# Designing a minibinder against a Corynebacterium thioesterase domain-containing protein

The target is a thioesterase domain-containing protein from Corynebacterium.

Target sequence: MEMDFSKLMELRDRQLTDDELAYLNAHHVEFDSFIGLHFTAFGPEKITATVEADPRHHQPAGQVNGGVFCAIGESMGSYAGYAAAGAPVVGMNNNTDLIRSVTSGTIEAEASPVHLGRRTQIWRIEMKQGGKIVAITTLRTMVMA

Starting binder: SMSESIIVRGKSDDEIAALRALAERVQARLNAIPQAGVELTARLDGNELVLEARSDGPASDPAARNAVDAGFFLALVVLRQEARRMR

A model of the two together, with the target as the first chain:
Amino acid sequence: MEMDFSKLMELRDRQLTDDELAYLNAHHVEFDSFIGLHFTAFGPEKITATVEADPRHHQPAGQVNGGVFCAIGESMGSYAGYAAAGAPVVGMNNNTDLIRSVTSGTIEAEASPVHLGRRTQIWRIEMKQGGKIVAITTLRTMVMA
Amino acid sequence: SMSESIIVRGKSDDEIAALRALAERVQARLNAIPQAGVELTARLDGNELVLEARSDGPASDPAARNAVDAGFFLALVVLRQEARRMR
Repeated sequence: MEMDFSKLMELRDRQLTDDELAYLNAHHVEFDSFIGLHFTAFGPEKITATVEADPRHHQPAGQVNGGVFCAIGESMGSYAGYAAAGAPVVGMNNNTDLIRSVTSGTIEAEASPVHLGRRTQIWRIEMKQGGKIVAITTLRTMVMA
Repeated sequence: SMSESIIVRGKSDDEIAALRALAERVQARLNAIPQAGVELTARLDGNELVLEARSDGPASDPAARNAVDAGFFLALVVLRQEARRMR
């Protein structure tokens, strides 16, 4: 990733640019790449992502495995936690409520902070399809500083 | 080994001096935050701040790739935060 000093000073605490977001999406860990996690916004104002549900996500009955929603919540909350703390975080608890089944199409996820402490954070990740809530994750993290 | 980098180029002497100060602030902060499996460094090389996430593991090792990718994202966050504090 390359930029000029003036560009860095312009962007220093804004939402990630389209180029930075593309880099994040090309270079997030392989597990996130496998589930198809695609960040659509990342920064202090908004953290959003999509997953396109397809057969690799399905459980035997042909619906998205409930664990996929847990994984979306874990990954989004962990990246959000890293950014908020400016330090590594580890997941301490993931509670995911499965509300509506998904077979195909776009899952839209948004992460928002519930609590940002020095040592602990709580993140809420709401997951929707067609404007309807399909899952909600509450993720507790510990800041490793 | 594998690595990923951010390069910030200065075009004037004032920008290069600012990049030197930024590299020192970023490196000091990265030193204070332990990172398992990845080395995070920030230095001025000529007119460029070079911020690097490096693992001794090969690119074929998923653990090395994950450590570099996670370390690189943290380094980007720290760089932006320290740049904000410059003014």

All structures and changes in binding described here are computed, not measured.

## Around the target's N-terminal segment

Step 1, Val8Trp + Phe72Thr + Ala83Gln, scores far below the starting binder, which remains the parent sequence. In the parent, Val8 rests against target Met3, Phe5 and Leu8, Phe72 against target Met1 and Tyr23, and Ala83 against target Leu8 and Arg12. The mutant cannot be placed reliably, so crowding at 8 or 83 and lost aromatic surface at 72 are only suspects.

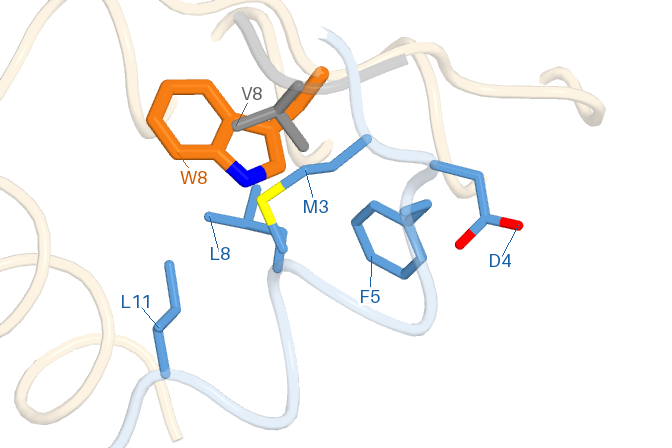
Val8Trp near target Met3, Phe5 and Leu8, with the old side chain gray, the new one orange and target residues blue. Throughout, dashed lines are the polar contacts of just the one model drawn; only those that persist from model to model count as bonds in the text.

Step 2, Arg29Asn + Arg65Lys + Ala83Ile, is predicted to be strongly deleterious, again with no trustworthy complex. Binder Arg29 originally grazes target Ala85 and Gly86, and Arg65 pairs with target Glu30. Both steps enlarge Ala83, suggesting that space there is tight.

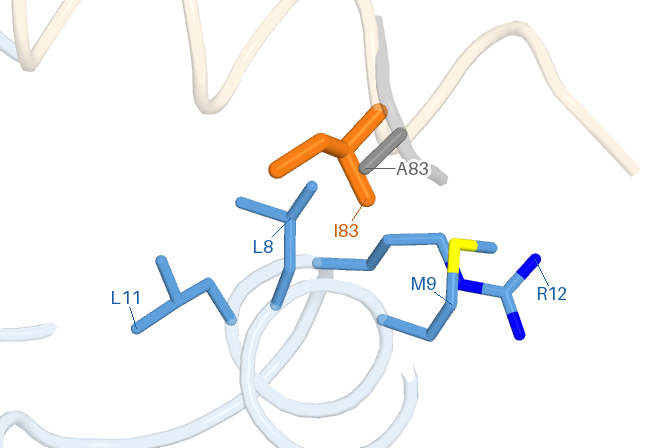
Ala83Ile beside target Leu8, Leu11 and Arg12.

Step 3, Leu22Met + Leu76Trp + Arg80His, scores below the parent. Met22 now packs against target Leu8, and Trp76 against target Leu16 and Glu20. His80 keeps target Leu11 but gives up the arginine's backbone hydrogen bonds, its contact with target Leu16 and its salt bridge to target Glu20. The extra packing may not cover those losses.

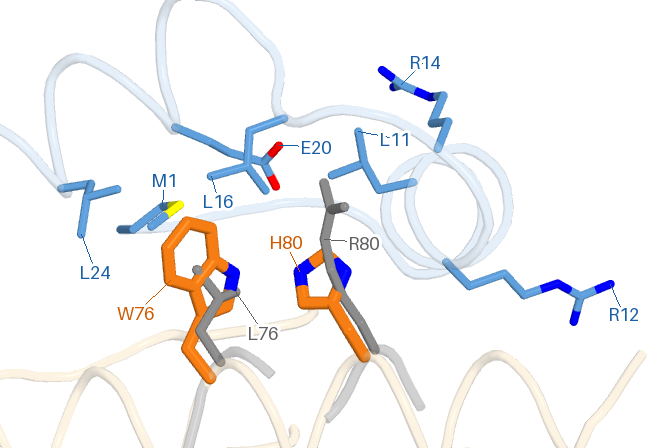
Arg80His and Leu76Trp among target Leu11, Arg14, Leu16 and Glu20.

## The target's aromatic patch and flanking loops

Step 4, Arg29Leu alone, is predicted to diminish binding sharply. A light touch on target Ala85 and Gly86 disappears, as do distant salt bridges to target Asp4 and Glu20, although binder Val77 gains packing. The local contacts hardly explain so large a drop.

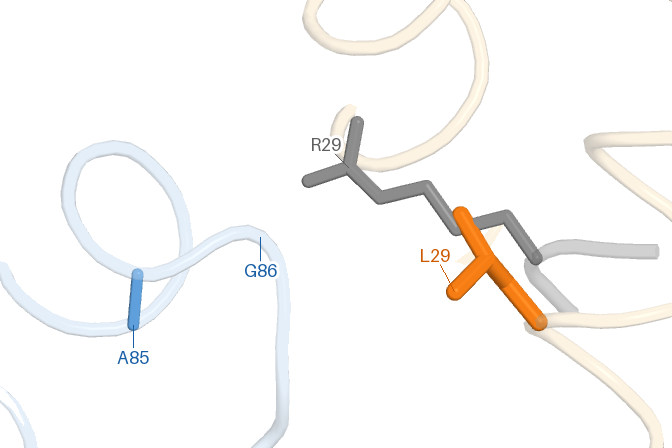
Arg29Leu near target Ala85 and Gly86.

Step 5, Phe73Leu, is predicted to be neutral, and the parent keeps Phe73. The ring reaches target Leu24, Phe42, Tyr79 and Tyr82, whereas leucine holds only Tyr79. A smaller hydrophobe seems adequate, perhaps helped by new packing from binder Glu4 and Val78.

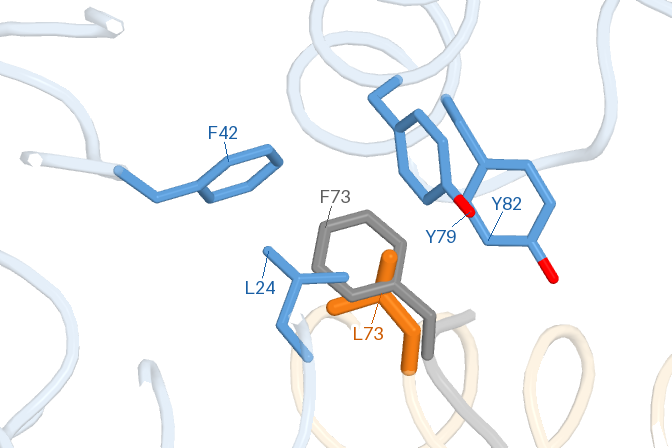
Phe73Leu facing target Leu24, Phe42, Tyr79 and Tyr82.

Step 6, Asp69His, is predicted to boost binding and joins the parent sequence. Aspartate only leans on target His27, while histidine keeps that contact and hydrogen-bonds to its backbone. The likely advantage is that an imidazole can both pack and donate a hydrogen bond, which a carboxylate cannot.

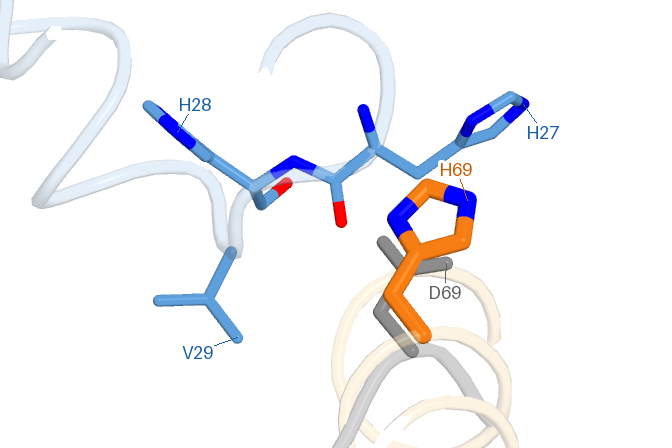
Asp69His beside target His27, His28 and Val29.

## Along the binder's second helix

Step 7, Pro62Val + Ala70Gly + Leu76Phe, is inferior by the score. Val62 packs against target Glu30, Gly70 skims target Val29, and Phe76 reaches target Leu11 and Leu16. Meanwhile, binder Phe72 loses target Met1 and Arg80 loses its bridge to target Glu20. Glycine may also weaken the helix.

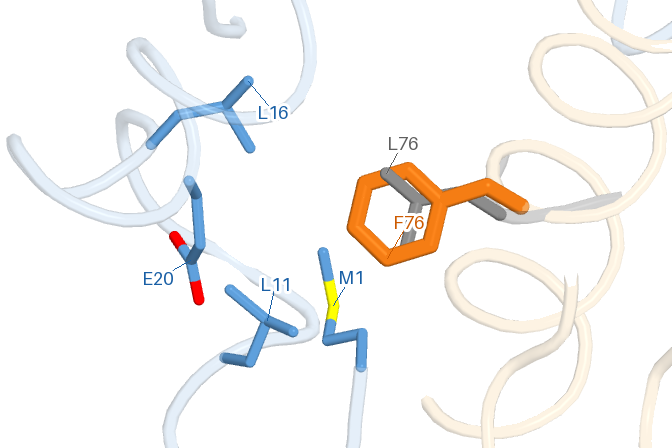
Leu76Phe among target Met1, Leu11, Leu16 and Glu20.

Step 8, Ser5Arg + Pro62Val + Arg80Leu, scores above the parent, and all three mutations carry forward. Arg5 preserves the backbone pairing with target Met1, Val62 again meets target Glu30, and binder Glu4 gains a hydrogen bond to target His27. Leu80 keeps only target Leu11, so the arginine's polar network is evidently dispensable here. Leucine plausibly suits that nonpolar neighbor, but the credit cannot be divided.

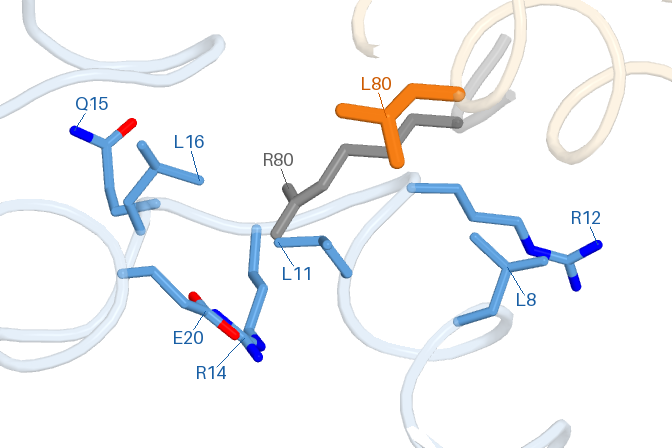
Arg80Leu near target Leu11, Arg12, Leu16 and Glu20.

Step 9, Glu4Ile + Leu74Ile + Arg84Gln, is predicted to be very harmful. Ile4 touches target Tyr23 and His27 but cannot hydrogen-bond to them as glutamate does. Leu74 sits against target Tyr82, Ala87 and Pro88, while isoleucine, branching nearer the backbone, only brushes Tyr82 and Pro88. Gln84 retains the contacts with target Arg12, making the other mutations likelier causes.

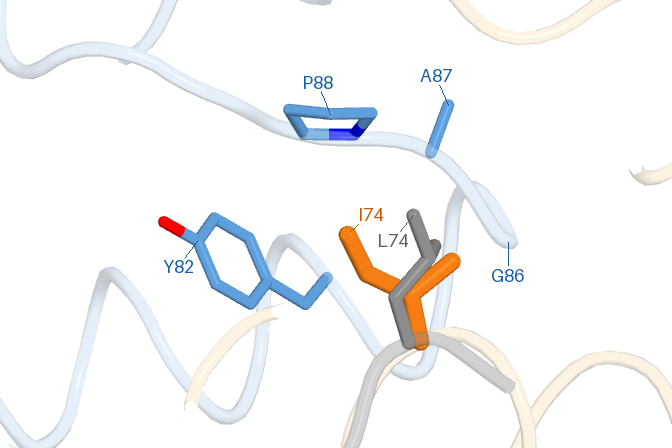
Leu74Ile beside target Tyr82, Ala87 and Pro88.

Step 10, Val62His + His69Leu + Phe72Leu, falls far below the parent in score. His62 adds a hydrogen bond to target Glu30. Leu69 reaches target Val29 but loses the backbone hydrogen bond, which in this parent goes to target His28. Leu72 keeps target Tyr23 but releases Met1, and binder Glu4 loses its hydrogen bonds. Packing seems a poor substitute for these polar links.

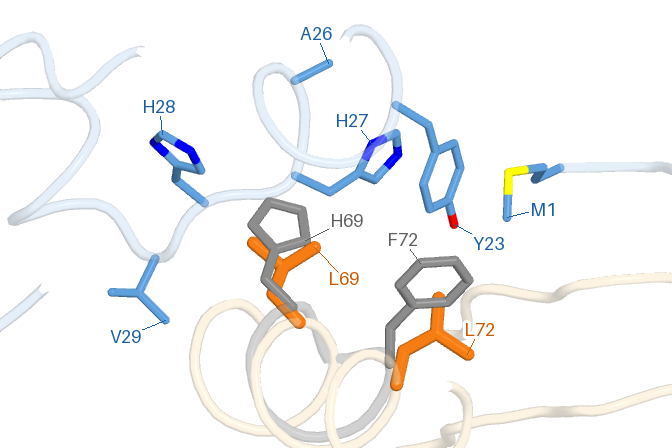
His69Leu and Phe72Leu near target Met1, Tyr23, His27 and His28.

## The binder's C-terminal tip

Step 11, Arg87Tyr, is predicted to be highly deleterious. Arg87 lies against target Arg12 despite their like charges and forms a salt bridge with target Asp13. Tyrosine makes no lasting contact. Binder Arg84 picks up a bridge to Asp13, but apparently cannot replace the terminal arginine's contribution.

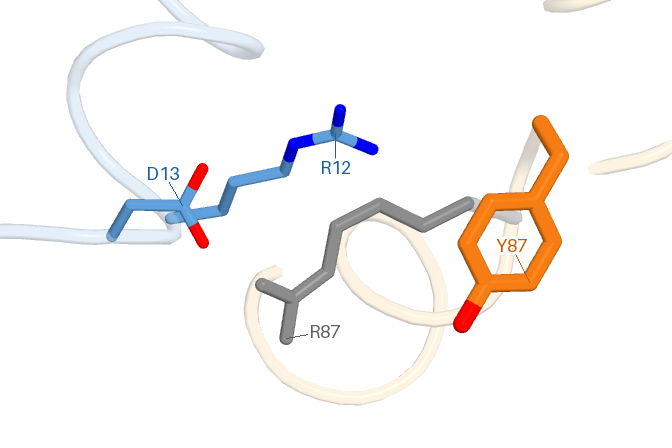
Arg87Tyr near target Arg12 and Asp13.

## The edge strand and helical face

Step 12, Glu15Lys + Phe73His + Leu80Ile, scores far below the parent and yields no dependable binding mode. The original residues contact target Phe5, the aromatic patch and Leu11, respectively. Since leucine is tolerated at 73, histidine's polarity is a plausible problem, though it is not isolated.

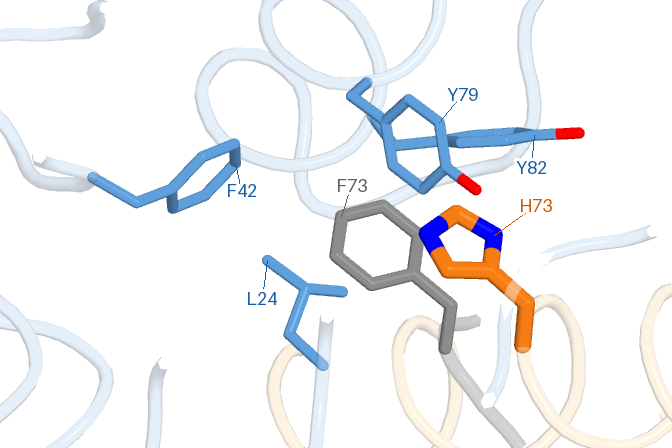
Phe73His facing target Leu24, Phe42, Tyr79 and Tyr82.

Step 13, Ile7Leu + Leu80Met + Arg84Lys, is predicted to diminish binding greatly. Leu7 keeps the strand pairing with target Met1 and Met3, and Met80 adds contact with target Arg12. Lys84 loses the hydrogen bond to that residue's backbone, while binder Phe72 and Met86 slip off target Met1 and Phe5. These modest shifts only partly explain the result.

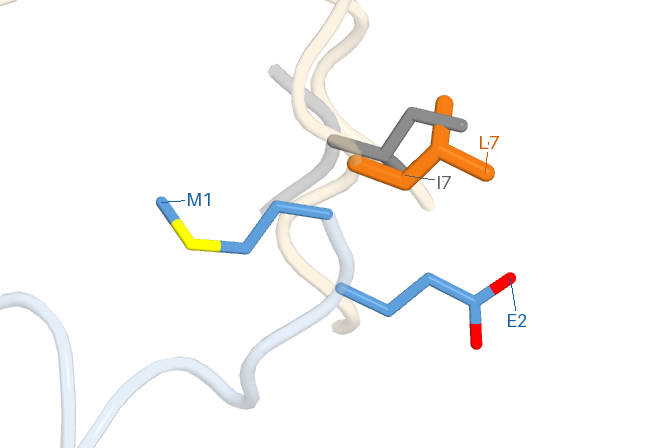
Ile7Leu alongside target Met1 and Glu2.

Step 14, His69Lys + Phe73Leu + Gln81Ala, is markedly inferior by the score. Lys69 gains a salt bridge to target Glu30 but abandons target His28. Leu73 holds target Tyr79 and Tyr82 without reaching Leu24 or Phe42, and Ala81 settles against target Gly86. With Phe73Leu neutral in an earlier parent, the histidine's lost backbone bond is a reasonable suspect, as in step 10.

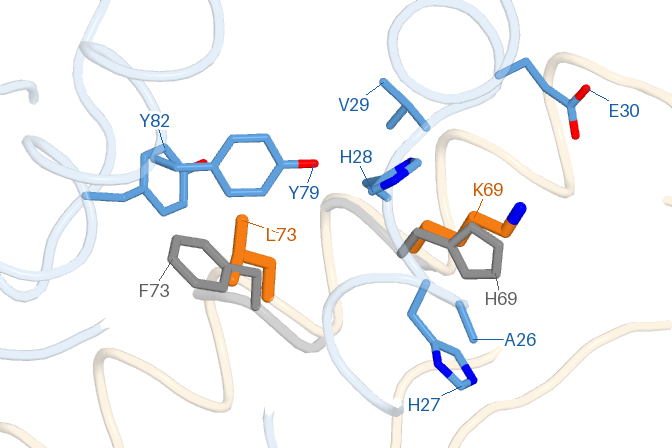
His69Lys and Phe73Leu near target His28, Glu30, Tyr79 and Tyr82.

Step 15, Glu4Gly + Leu76Phe + Ala83Pro, is predicted to be severely harmful, and no reliable complex emerges. Glycine cannot supply Glu4's hydrogen bonds to target Tyr23 and His27. Proline lacks an amide hydrogen and probably distorts the helix where Ala83 meets target Leu8 and Arg12.

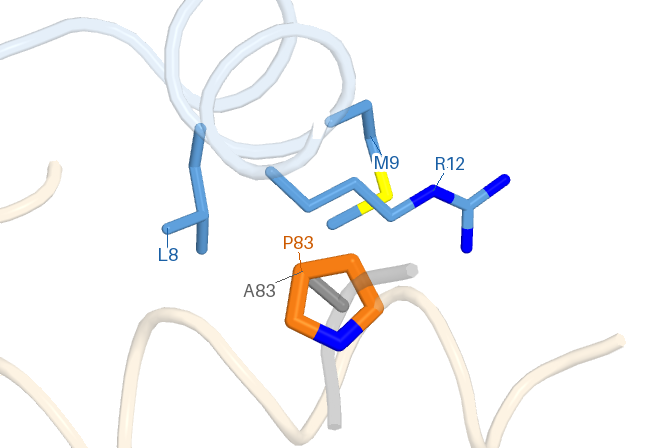
Ala83Pro near target Leu8, Met9 and Arg12.

Step 16, Leu30Phe + Ala36Pro + Leu76Phe, is superior by the score, and all three mutations are kept. Leu76 only grazes target Met1, whereas Phe76 packs against target Met1, Leu11 and Leu16. Binder Val77 and Gln81 also gain packing. Phe30 and Pro36 make no stable target contact but could help through the binder's fold. Phe76 also appears in two lower-scoring steps, so its companions probably matter. Unlike in step 7, Ala70 is intact and there is no Arg80 salt bridge to disturb.

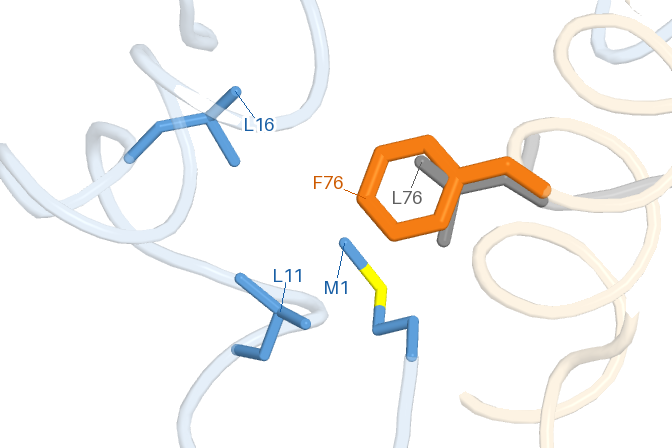
Leu76Phe against target Met1, Leu11 and Leu16.

## What this target wants

The best design, from step 16, scores far above the start and has a confidently modelled interface.

Best sequence: SMSERIIVRGKSDDEIAALRALAERVQARFNAIPQPGVELTARLDGNELVLEARSDGPASDVAARNAVHAGFFLAFVVLLQEARRMR

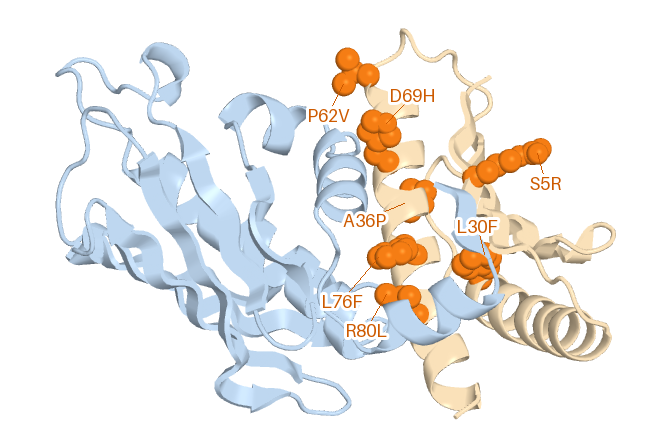
The whole final complex, with the target pale blue, the binder pale orange and side chains that differ from the start as orange spheres.

The predictions favor a binder strand whose residues 5, 7 and 9 pair with the backbone of target Met1, Met3 and Phe5, next to a hydrophobic helical face. On that face, Phe72 covers target Met1 and Tyr23, phenylalanine or leucine at 73 meets the aromatic patch, and Leu74 reaches target Pro88. Phe76 and Leu80 together cover target Leu11, while position 83 appears to need something as small as alanine.

Around this core, the models prefer polar side chains: Glu4 for target Tyr23 and His27, His69 for the target's His27–His28 backbone, Arg65 for target Glu30, Arg29 for the backbone of target Gly86, and Arg87 for target Asp13. Single mutations support His69, Arg29 and Arg87 most directly. The predictions argue against swapping these polar residues for hydrophobes and, more tentatively, against bulk or proline at 83 and a polar residue at 73.